The target is a phage tail assembly protein from Gammaproteobacteria, possibly a single domain of it.

Target sequence: MENPNSATITLNVPIKTSDKPIGSFTMRKPSAGELRGVKLFDMMQGDTAAYIEVLPRVTNPALTKGQAASLDLSDILQVMEKVGDWFAGKSESTPAA

Starting nanobody, numbered sequentially along the chain: QVQLVESGGGSVQAGGSLRLSCVASGDTFSIAVLGWFRQAPGKEREGVAALFVRRGFSYYADSVKGRFTVSLDNAKNTVYLQMNSLKPEDTALYYCAALVAVETSSGGTKYEWYWGQGTQVTVSA

Here is the predicted structure of the unmutated complex.
């Protein structure tokens, strides 16, 4: 189920596993606890190390750190864009009537 | 639908410079990221640079940091890649790409990449 605190990431380059490749995952907006040990500022500036630490905490299926580290740049860019959208601002339109 | 057309590729000797251009058309309002990717013969496509349109933040692969600069001319819907200090290893087919973000009816986000056809860059020793 999609909502403003969740995103579905369809991967350009599936993550290899010992079984079936992961072709997509859902990601939720991190809570304060899920940011433990990670500076939000580093994530907002594109620090991939920050994402490798956080993605295992907020993805379904839950990615390992190794899997997060293996993301293709086109796929990590999708993740970075959504995180930026969640924390840098909001896109809210006022509905008519 | 977004369409992307690259230009500016060519041949240059090592140490030279080129500027690639990519004109975006169609539903350009929904573009969240404009990026440059490249693929050398026998290698997988790799990311080179990206511009996050709303934030103005730019991301660069380590192999091109300090040599390449991505920029956007919003009035022309054109993204540029300025490539300086070119090396033979930069030889590749360069693609412009756009990440389009569409909000769903339930407030989530759906992402889709659109790709150009590519422009060849050849750097001779």
């Amino acid at each position: 189920m999609e909502n403003p605190n969740s995103a579905t990431i369809t991967l350009n380059v599936p993550i290899k596993t010992s079984d079936k490749p992961i072709g997509s995952f859902t990601m939720r907006k991190p809570s304060a606890g899920e940011l433990r040990g990670v500076k939000l500022f580093d994530m907002m500036q594109g620090d991939t190390a920050a994402y490798i630490e956080v993605l295992p905490r907020v993805t379904n299926p839950a990615l390992t750190k190794g899997q997060a580290a293996s993301l293709d740049l086109s796929d990590i860019l999708q993740v970075m864009e959504k995180v930026g959208d969640w924390f840098a601002g909001k896109s809210e339109s006022t509905p008519a009537a | 639908q977004v369409q992307l057309v690259e230009s500016g590729g060519g041949s240059v000797q090592a140490g030279g410079s080129l500027r690639l251009s990519c004109v975006a058309s169609g539903d350009t309002f929904s573009i969240a990221v404009l990026g440059w990717f490249r693929q050398a013969p026998g290698k997988e496509r790799e990311g080179v640079a990206a511009l996050f349109v709303r934030r103005g933040f730019s991301y660069y692969a380590d192999s091109v940091k300090g040599r390449f600069t991505v920029s956007l001319d919003n009035a022309k819907n054109t993204v540029y890649l300025q490539m300086n200090s070119l090396k033979p290893e930069d030889t590749a087919l360069y693609y412009c790409a756009a990440l389009v973000a569409v909000e769903t009816s339930s407030g989530g986000t759906k992402y889709e990449w659109y790709w150009g056809q590519g422009t060849q860059v050849t750097v001779s020793a």

All structures and binding outcomes described here come from computation, and none has been measured.

## Variant 1: position 108

With leucine in place of Gly108 in CDR3, the nanobody is expected to be a weaker binder. Glycine grazes target Asn3, Pro4 and Ser6, whereas leucine grazes only Ser6, and binder Trp113 loses contact with target Gln78. The loop may need glycine's flexibility. The starting design remains the parent.

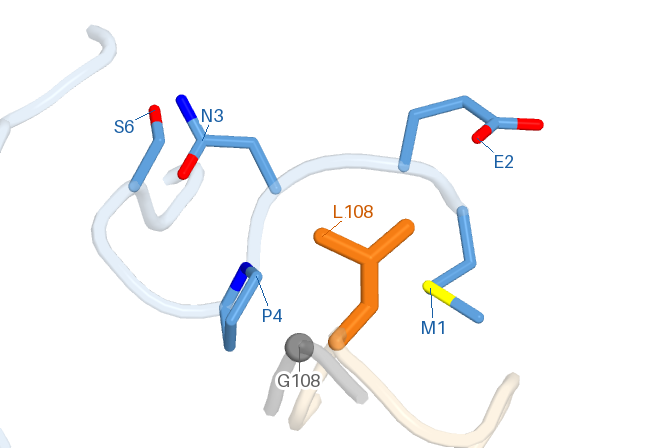
Leucine in place of Gly108 near target Asn3, Pro4 and Ser6, with the old side chain gray, the new one orange and target residues blue. Throughout, dashed lines are the polar contacts of just the one model drawn; some don't hold up in repeat predictions, and the text doesn't count them.

## Variant 2: position 57

Arginine in place of Phe57 in CDR2 is computed to be unfavorable and is dropped. The phenyl ring rests against target Gln45 and Gly46, while arginine only brushes Met44 and Gln45. A flat ring probably covers this uncharged patch better than a flexible, charged chain.

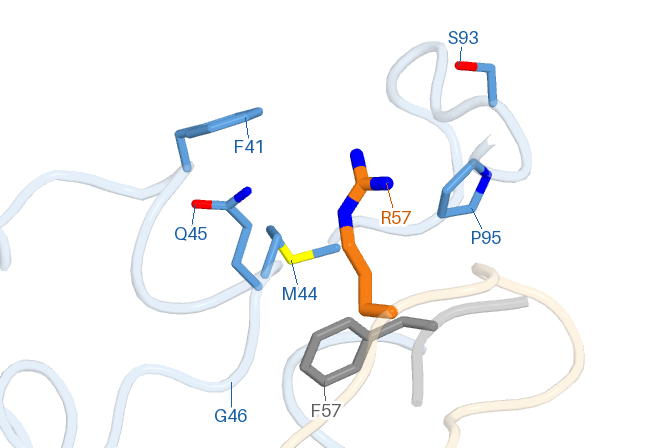
Arginine in place of Phe57, with target Met44, Gln45 and Gly46.

## Variant 3: positions 32, 107 and 113

This variant carries arginine in place of Ala32, valine in place of Gly107 and asparagine in place of Trp113. It is expected to be a stronger binder and becomes the parent.

In CDR1, Arg32 lies against target Glu81 as alanine did, now with a complementary charge. In CDR3, Val107 lightly touches target Ser6 to Thr8. Asn113 hydrogen-bonds to target Asn12, giving up tryptophan's bond to the Ser74 backbone and its packing on Ser74, Leu77 and Gln78. Binder Thr109 also gains a backbone hydrogen bond with target Thr8. No single substitution can be credited.

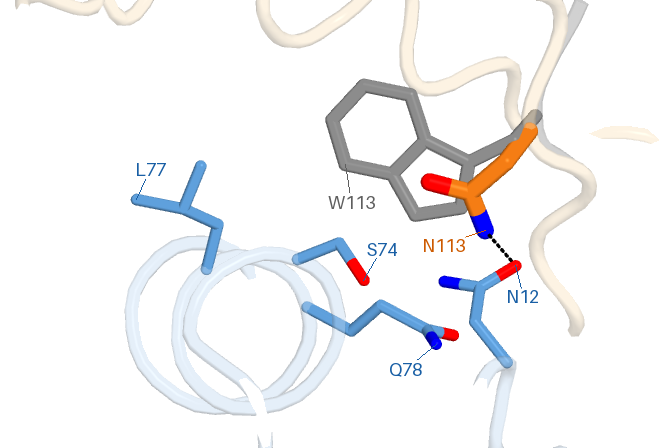
Asparagine in place of Trp113, with target Asn12, Ser74, Leu77 and Gln78.

## Variant 4: position 107

Restoring glycine in place of Val107 is computed to be about neutral. Valine's faint contacts with target Ser6 to Thr8 disappear, suggesting that they contribute little. The parent keeps valine.

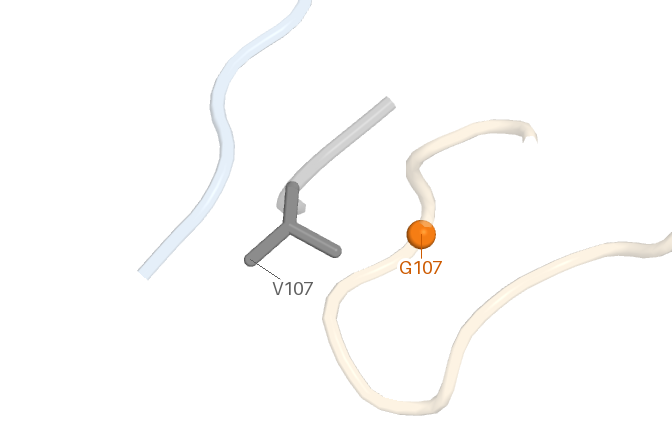
Glycine in place of Val107, with the old binder overlaid on the new pose and no target residue close enough to draw.

## Variant 5: positions 111 and 113

Arginine in place of both Tyr111 and Asn113 is computed to be highly unfavorable, and the pair is discarded. No reliable binding pose emerges. In the parent, Tyr111 in CDR3 nestles among target Ile9, Gln78, Glu81 and Lys82, and Asn113 bonds to target Asn12. Either replacement could be responsible.

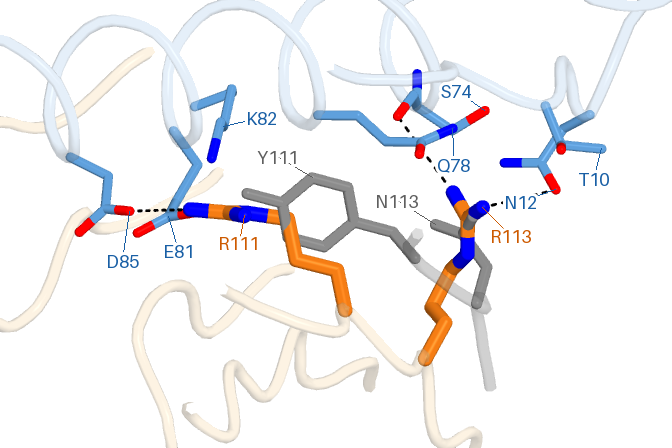
Arginine in place of Tyr111 and Asn113, with target Asn12, Gln78, Glu81 and Lys82.

## Variant 6: position 113

Glutamine in place of Asn113 is expected to give a much weaker binder, so asparagine stays. The complex can no longer be modelled with confidence. One extra methylene may misalign the amide that bonds to target Asn12, although size alone is an unlikely cause, since tryptophan fits here in the starting design.

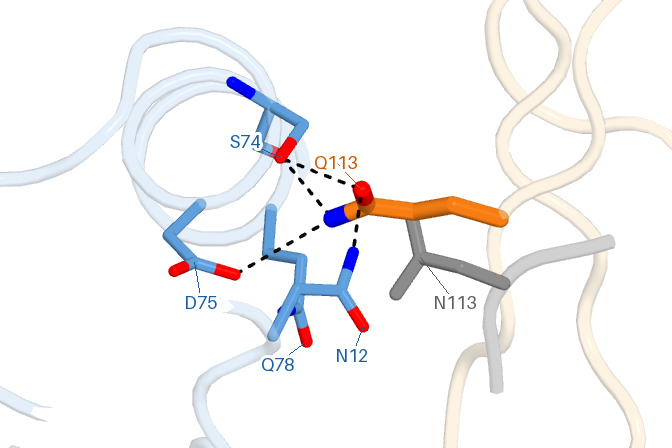
Glutamine in place of Asn113, with target Asn12, Ser74 and Gln78.

## Variant 7: positions 32 and 113

Returning to alanine in place of Arg32 and tryptophan in place of Asn113 is computed to be unfavorable. Ala32 still touches target Glu81, and Trp113 trades target Asn12 for Ser74 and Leu77. The pose shifts: binder Arg55 gains a salt bridge to target Glu81, while binder Arg54 loses its bridge to target Asp85. Arg32 and Asn113 are retained, and one or both probably account for the earlier gain.

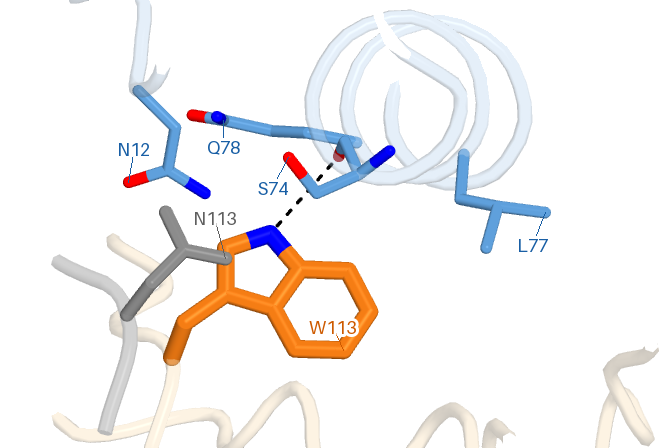
Tryptophan in place of Asn113, with target Asn12, Ser74 and Leu77.

## Variant 8: position 54

With threonine in place of Arg54 in CDR2, the design is expected to be a far weaker binder and is set aside. Its placement on the target becomes uncertain. Threonine cannot reproduce arginine's salt bridge to target Asp85, a loss that may matter when nothing else compensates.

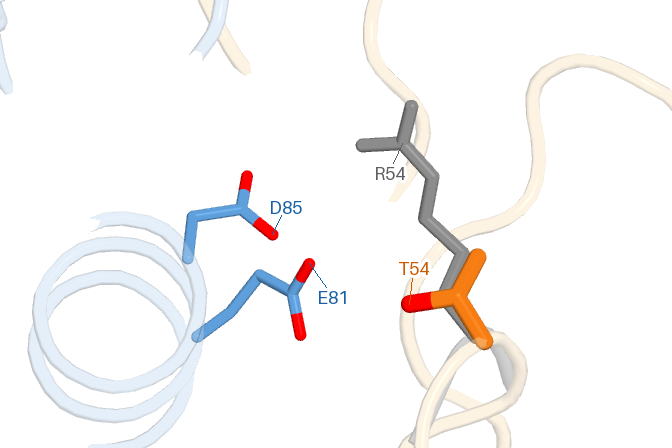
Threonine in place of Arg54, with target Glu81 and Asp85.

## Variant 9: position 99

Lysine in place of Leu99 in CDR3 is computed to be strongly unfavorable. Leucine sits against target Gln78 and Glu81, whereas the lysine variant has no dependable pose. Despite the nearby glutamate, the cost of burying a charge probably dominates. The parent is unchanged.

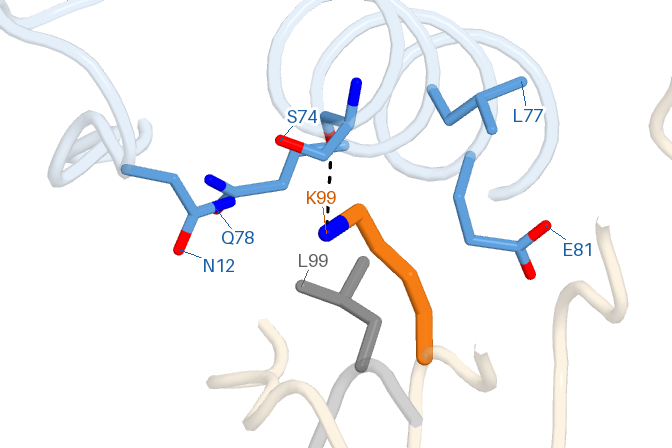
Lysine in place of Leu99, with target Leu77, Gln78 and Glu81.

## Variant 10: position 106

Tyrosine in place of Ser106 in CDR3 is expected to leave binding much the same and is not adopted. A glancing contact with target Asn3 becomes a hydrogen bond involving the backbone, and the added ring finds no clear packing partner.

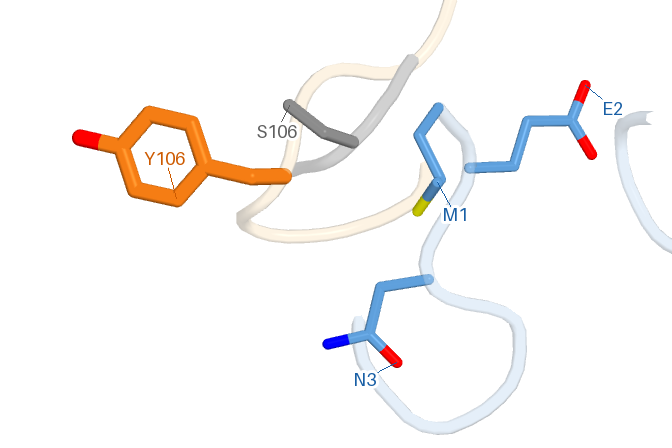
Tyrosine in place of Ser106, with target Met1, Glu2 and Asn3.

## Variant 11: positions 32 and 111

Combining leucine in place of Arg32 with isoleucine in place of Tyr111 is computed to be very unfavorable, and neither is kept. No trustworthy pose results. The pair removes both a positive charge beside target Glu81 and the ring between target Ile9 and Lys82, and their effects cannot be separated.

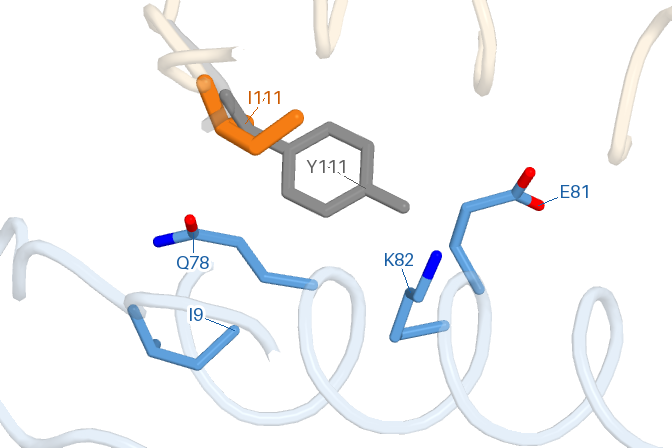
Isoleucine in place of Tyr111, overlaid on the earlier design's pose, with target Ile9, Gln78, Glu81 and Lys82.

## Variant 12: position 111

The variant with asparagine in place of Tyr111 is expected to be a much weaker binder. It too lacks a credible pose, this time from a single substitution. Together with the arginine and isoleucine variants, this suggests that a large aromatic ring is needed to span target Ile9, Gln78, Glu81 and Lys82. Tyrosine stays.

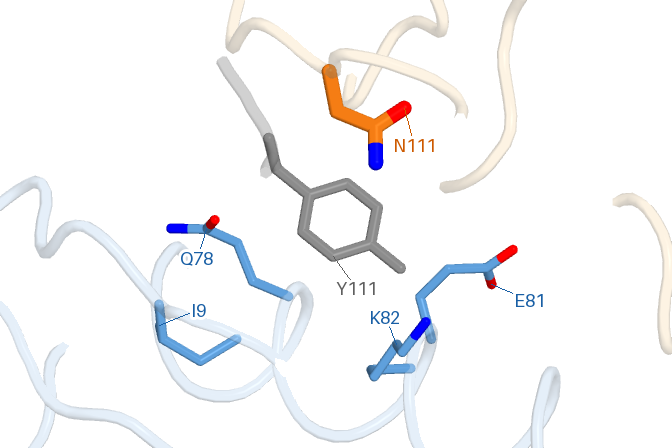
Asparagine in place of Tyr111, with target Ile9, Gln78, Glu81 and Lys82.

## Variant 13: position 55

Glutamine in place of Arg55 in CDR2 is computed to be roughly neutral. Arginine's hydrogen bond to the target Met44 backbone gives way to bonds with target Glu81, and packing on Gly84 persists. Binder Arg32 and Tyr111 gain polar contacts with Glu81, while binder Leu99, Asn113 and Trp115 lose some packing. These changes appear to cancel, and the parent keeps arginine.

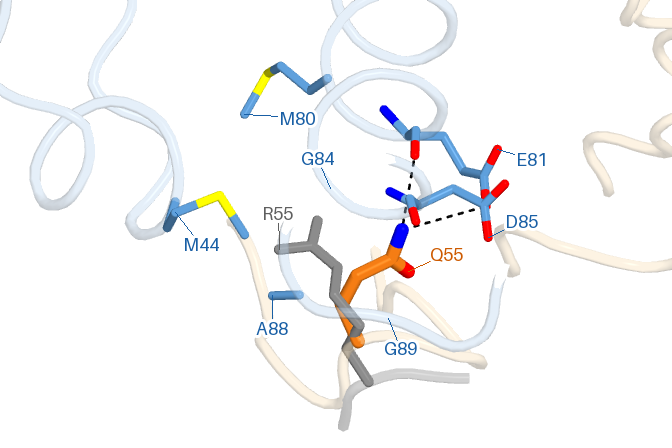
Glutamine in place of Arg55, with target Met44, Glu81 and Gly84.

## Variant 14: position 105

Methionine in place of Ser105 in CDR3 is computed to be favorable, making this the new parent. Serine only skims target Glu2 and Asn3, whereas methionine lies against Met1, and binder Val107 now packs against target Thr8. The longer nonpolar side chain may help settle the loop on the target's N-terminal segment.

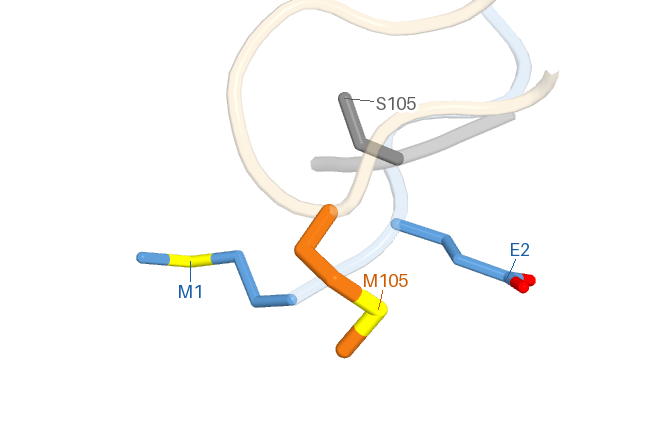
Methionine in place of Ser105, with target Met1 and Glu2.

## Variant 15: positions 105 and 113

With serine in place of Met105 and tyrosine in place of Asn113, the design is expected to be about as strong a binder as the parent, which is retained. Ser105 exchanges packing on target Met1 for a backbone hydrogen bond with Asn3. Tyr113 contacts target Asn12, Ser74 and Gln78 and, like tryptophan, bonds to the Ser74 backbone. Tyrosine is evidently tolerated and may offset the loss of methionine.

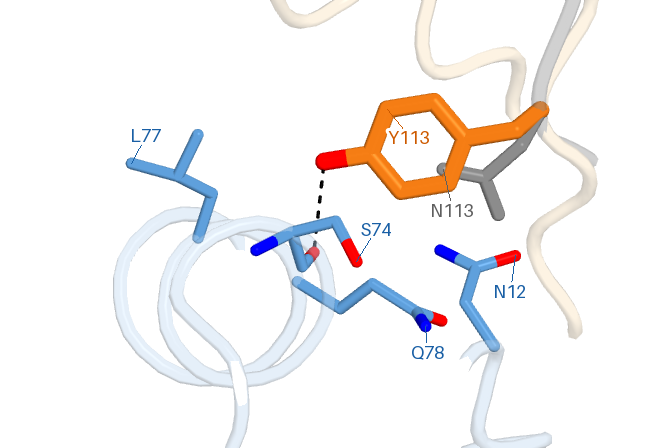
Tyrosine in place of Asn113, with target Asn12, Ser74 and Gln78.

## Variant 16: positions 54 and 99

Isoleucine in place of Arg54, together with phenylalanine in place of Leu99, is expected to yield a stronger binder, and both are kept. Ile54 gives up the salt bridge to target Asp85 and just reaches Glu92 and Ser93. Phe99 covers target Ser74, Leu77 and Gln78, the helical patch that Trp113 originally occupied. Binder Tyr111 and Asn113 gain hydrogen bonds to target Glu81 and Gln78, respectively. The new packing plausibly outweighs the lost bridge, but neither substitution is tested alone.

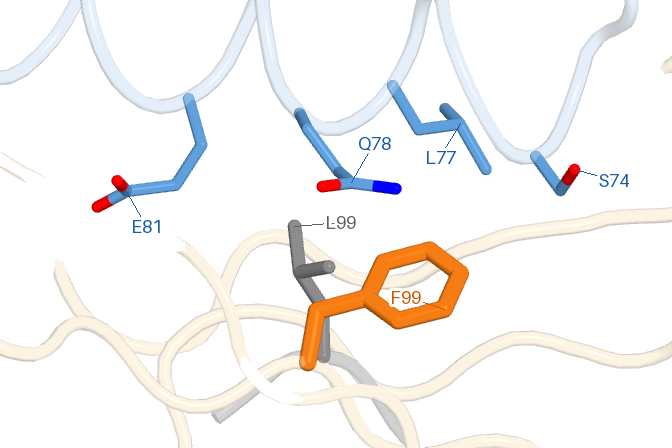
Phenylalanine in place of Leu99, with target Ser74, Leu77, Gln78 and Glu81.

## Overall design and target preferences

Variant 16 is the best design and is expected to be a much stronger binder than the starting nanobody. It carries Arg32, Ile54, Phe99, Met105, Val107 and Asn113, and its interface is modelled with confidence.

Final sequence: QVQLVESGGGSVQAGGSLRLSCVASGDTFSIRVLGWFRQAPGKEREGVAALFVIRGFSYYADSVKGRFTVSLDNAKNTVYLQMNSLKPEDTALYYCAAFVAVETMSVGTKYENYWGQGTQVTVSA

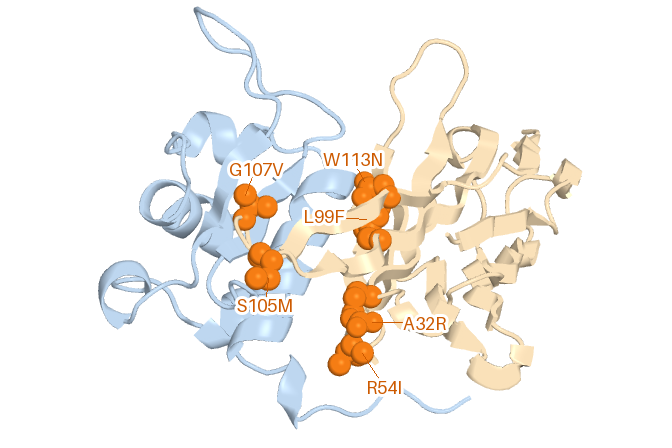
The final complex, with the target pale blue, the binder pale orange and side chains that differ from the start as orange spheres.

The predictions favor aromatic coverage of the target helix from Leu73 to Lys82, through binder Tyr111, Phe99 and the unaltered Phe37, Phe52 and Tyr59. They also favor phenylalanine at binder position 57 against target Gln45 and Gly46. Near target Asn12, position 113 suits asparagine or possibly tyrosine, and Arg32 may help beside target Glu81. Along the target's N-terminal segment, CDR3 is best served by methionine at 105, glycine at 108 and the backbone pairing of Thr109, while positions 106 and 107, like 55 in CDR2, tolerate the alternatives tried.

The predictions argue against replacing Tyr111 with a nonaromatic residue, placing positive charge at 57 or 99, and using leucine at 108 or glutamine at 113. Threonine at 54 is also disfavored, although the Asp85 salt bridge proves dispensable when Ile54 accompanies Phe99.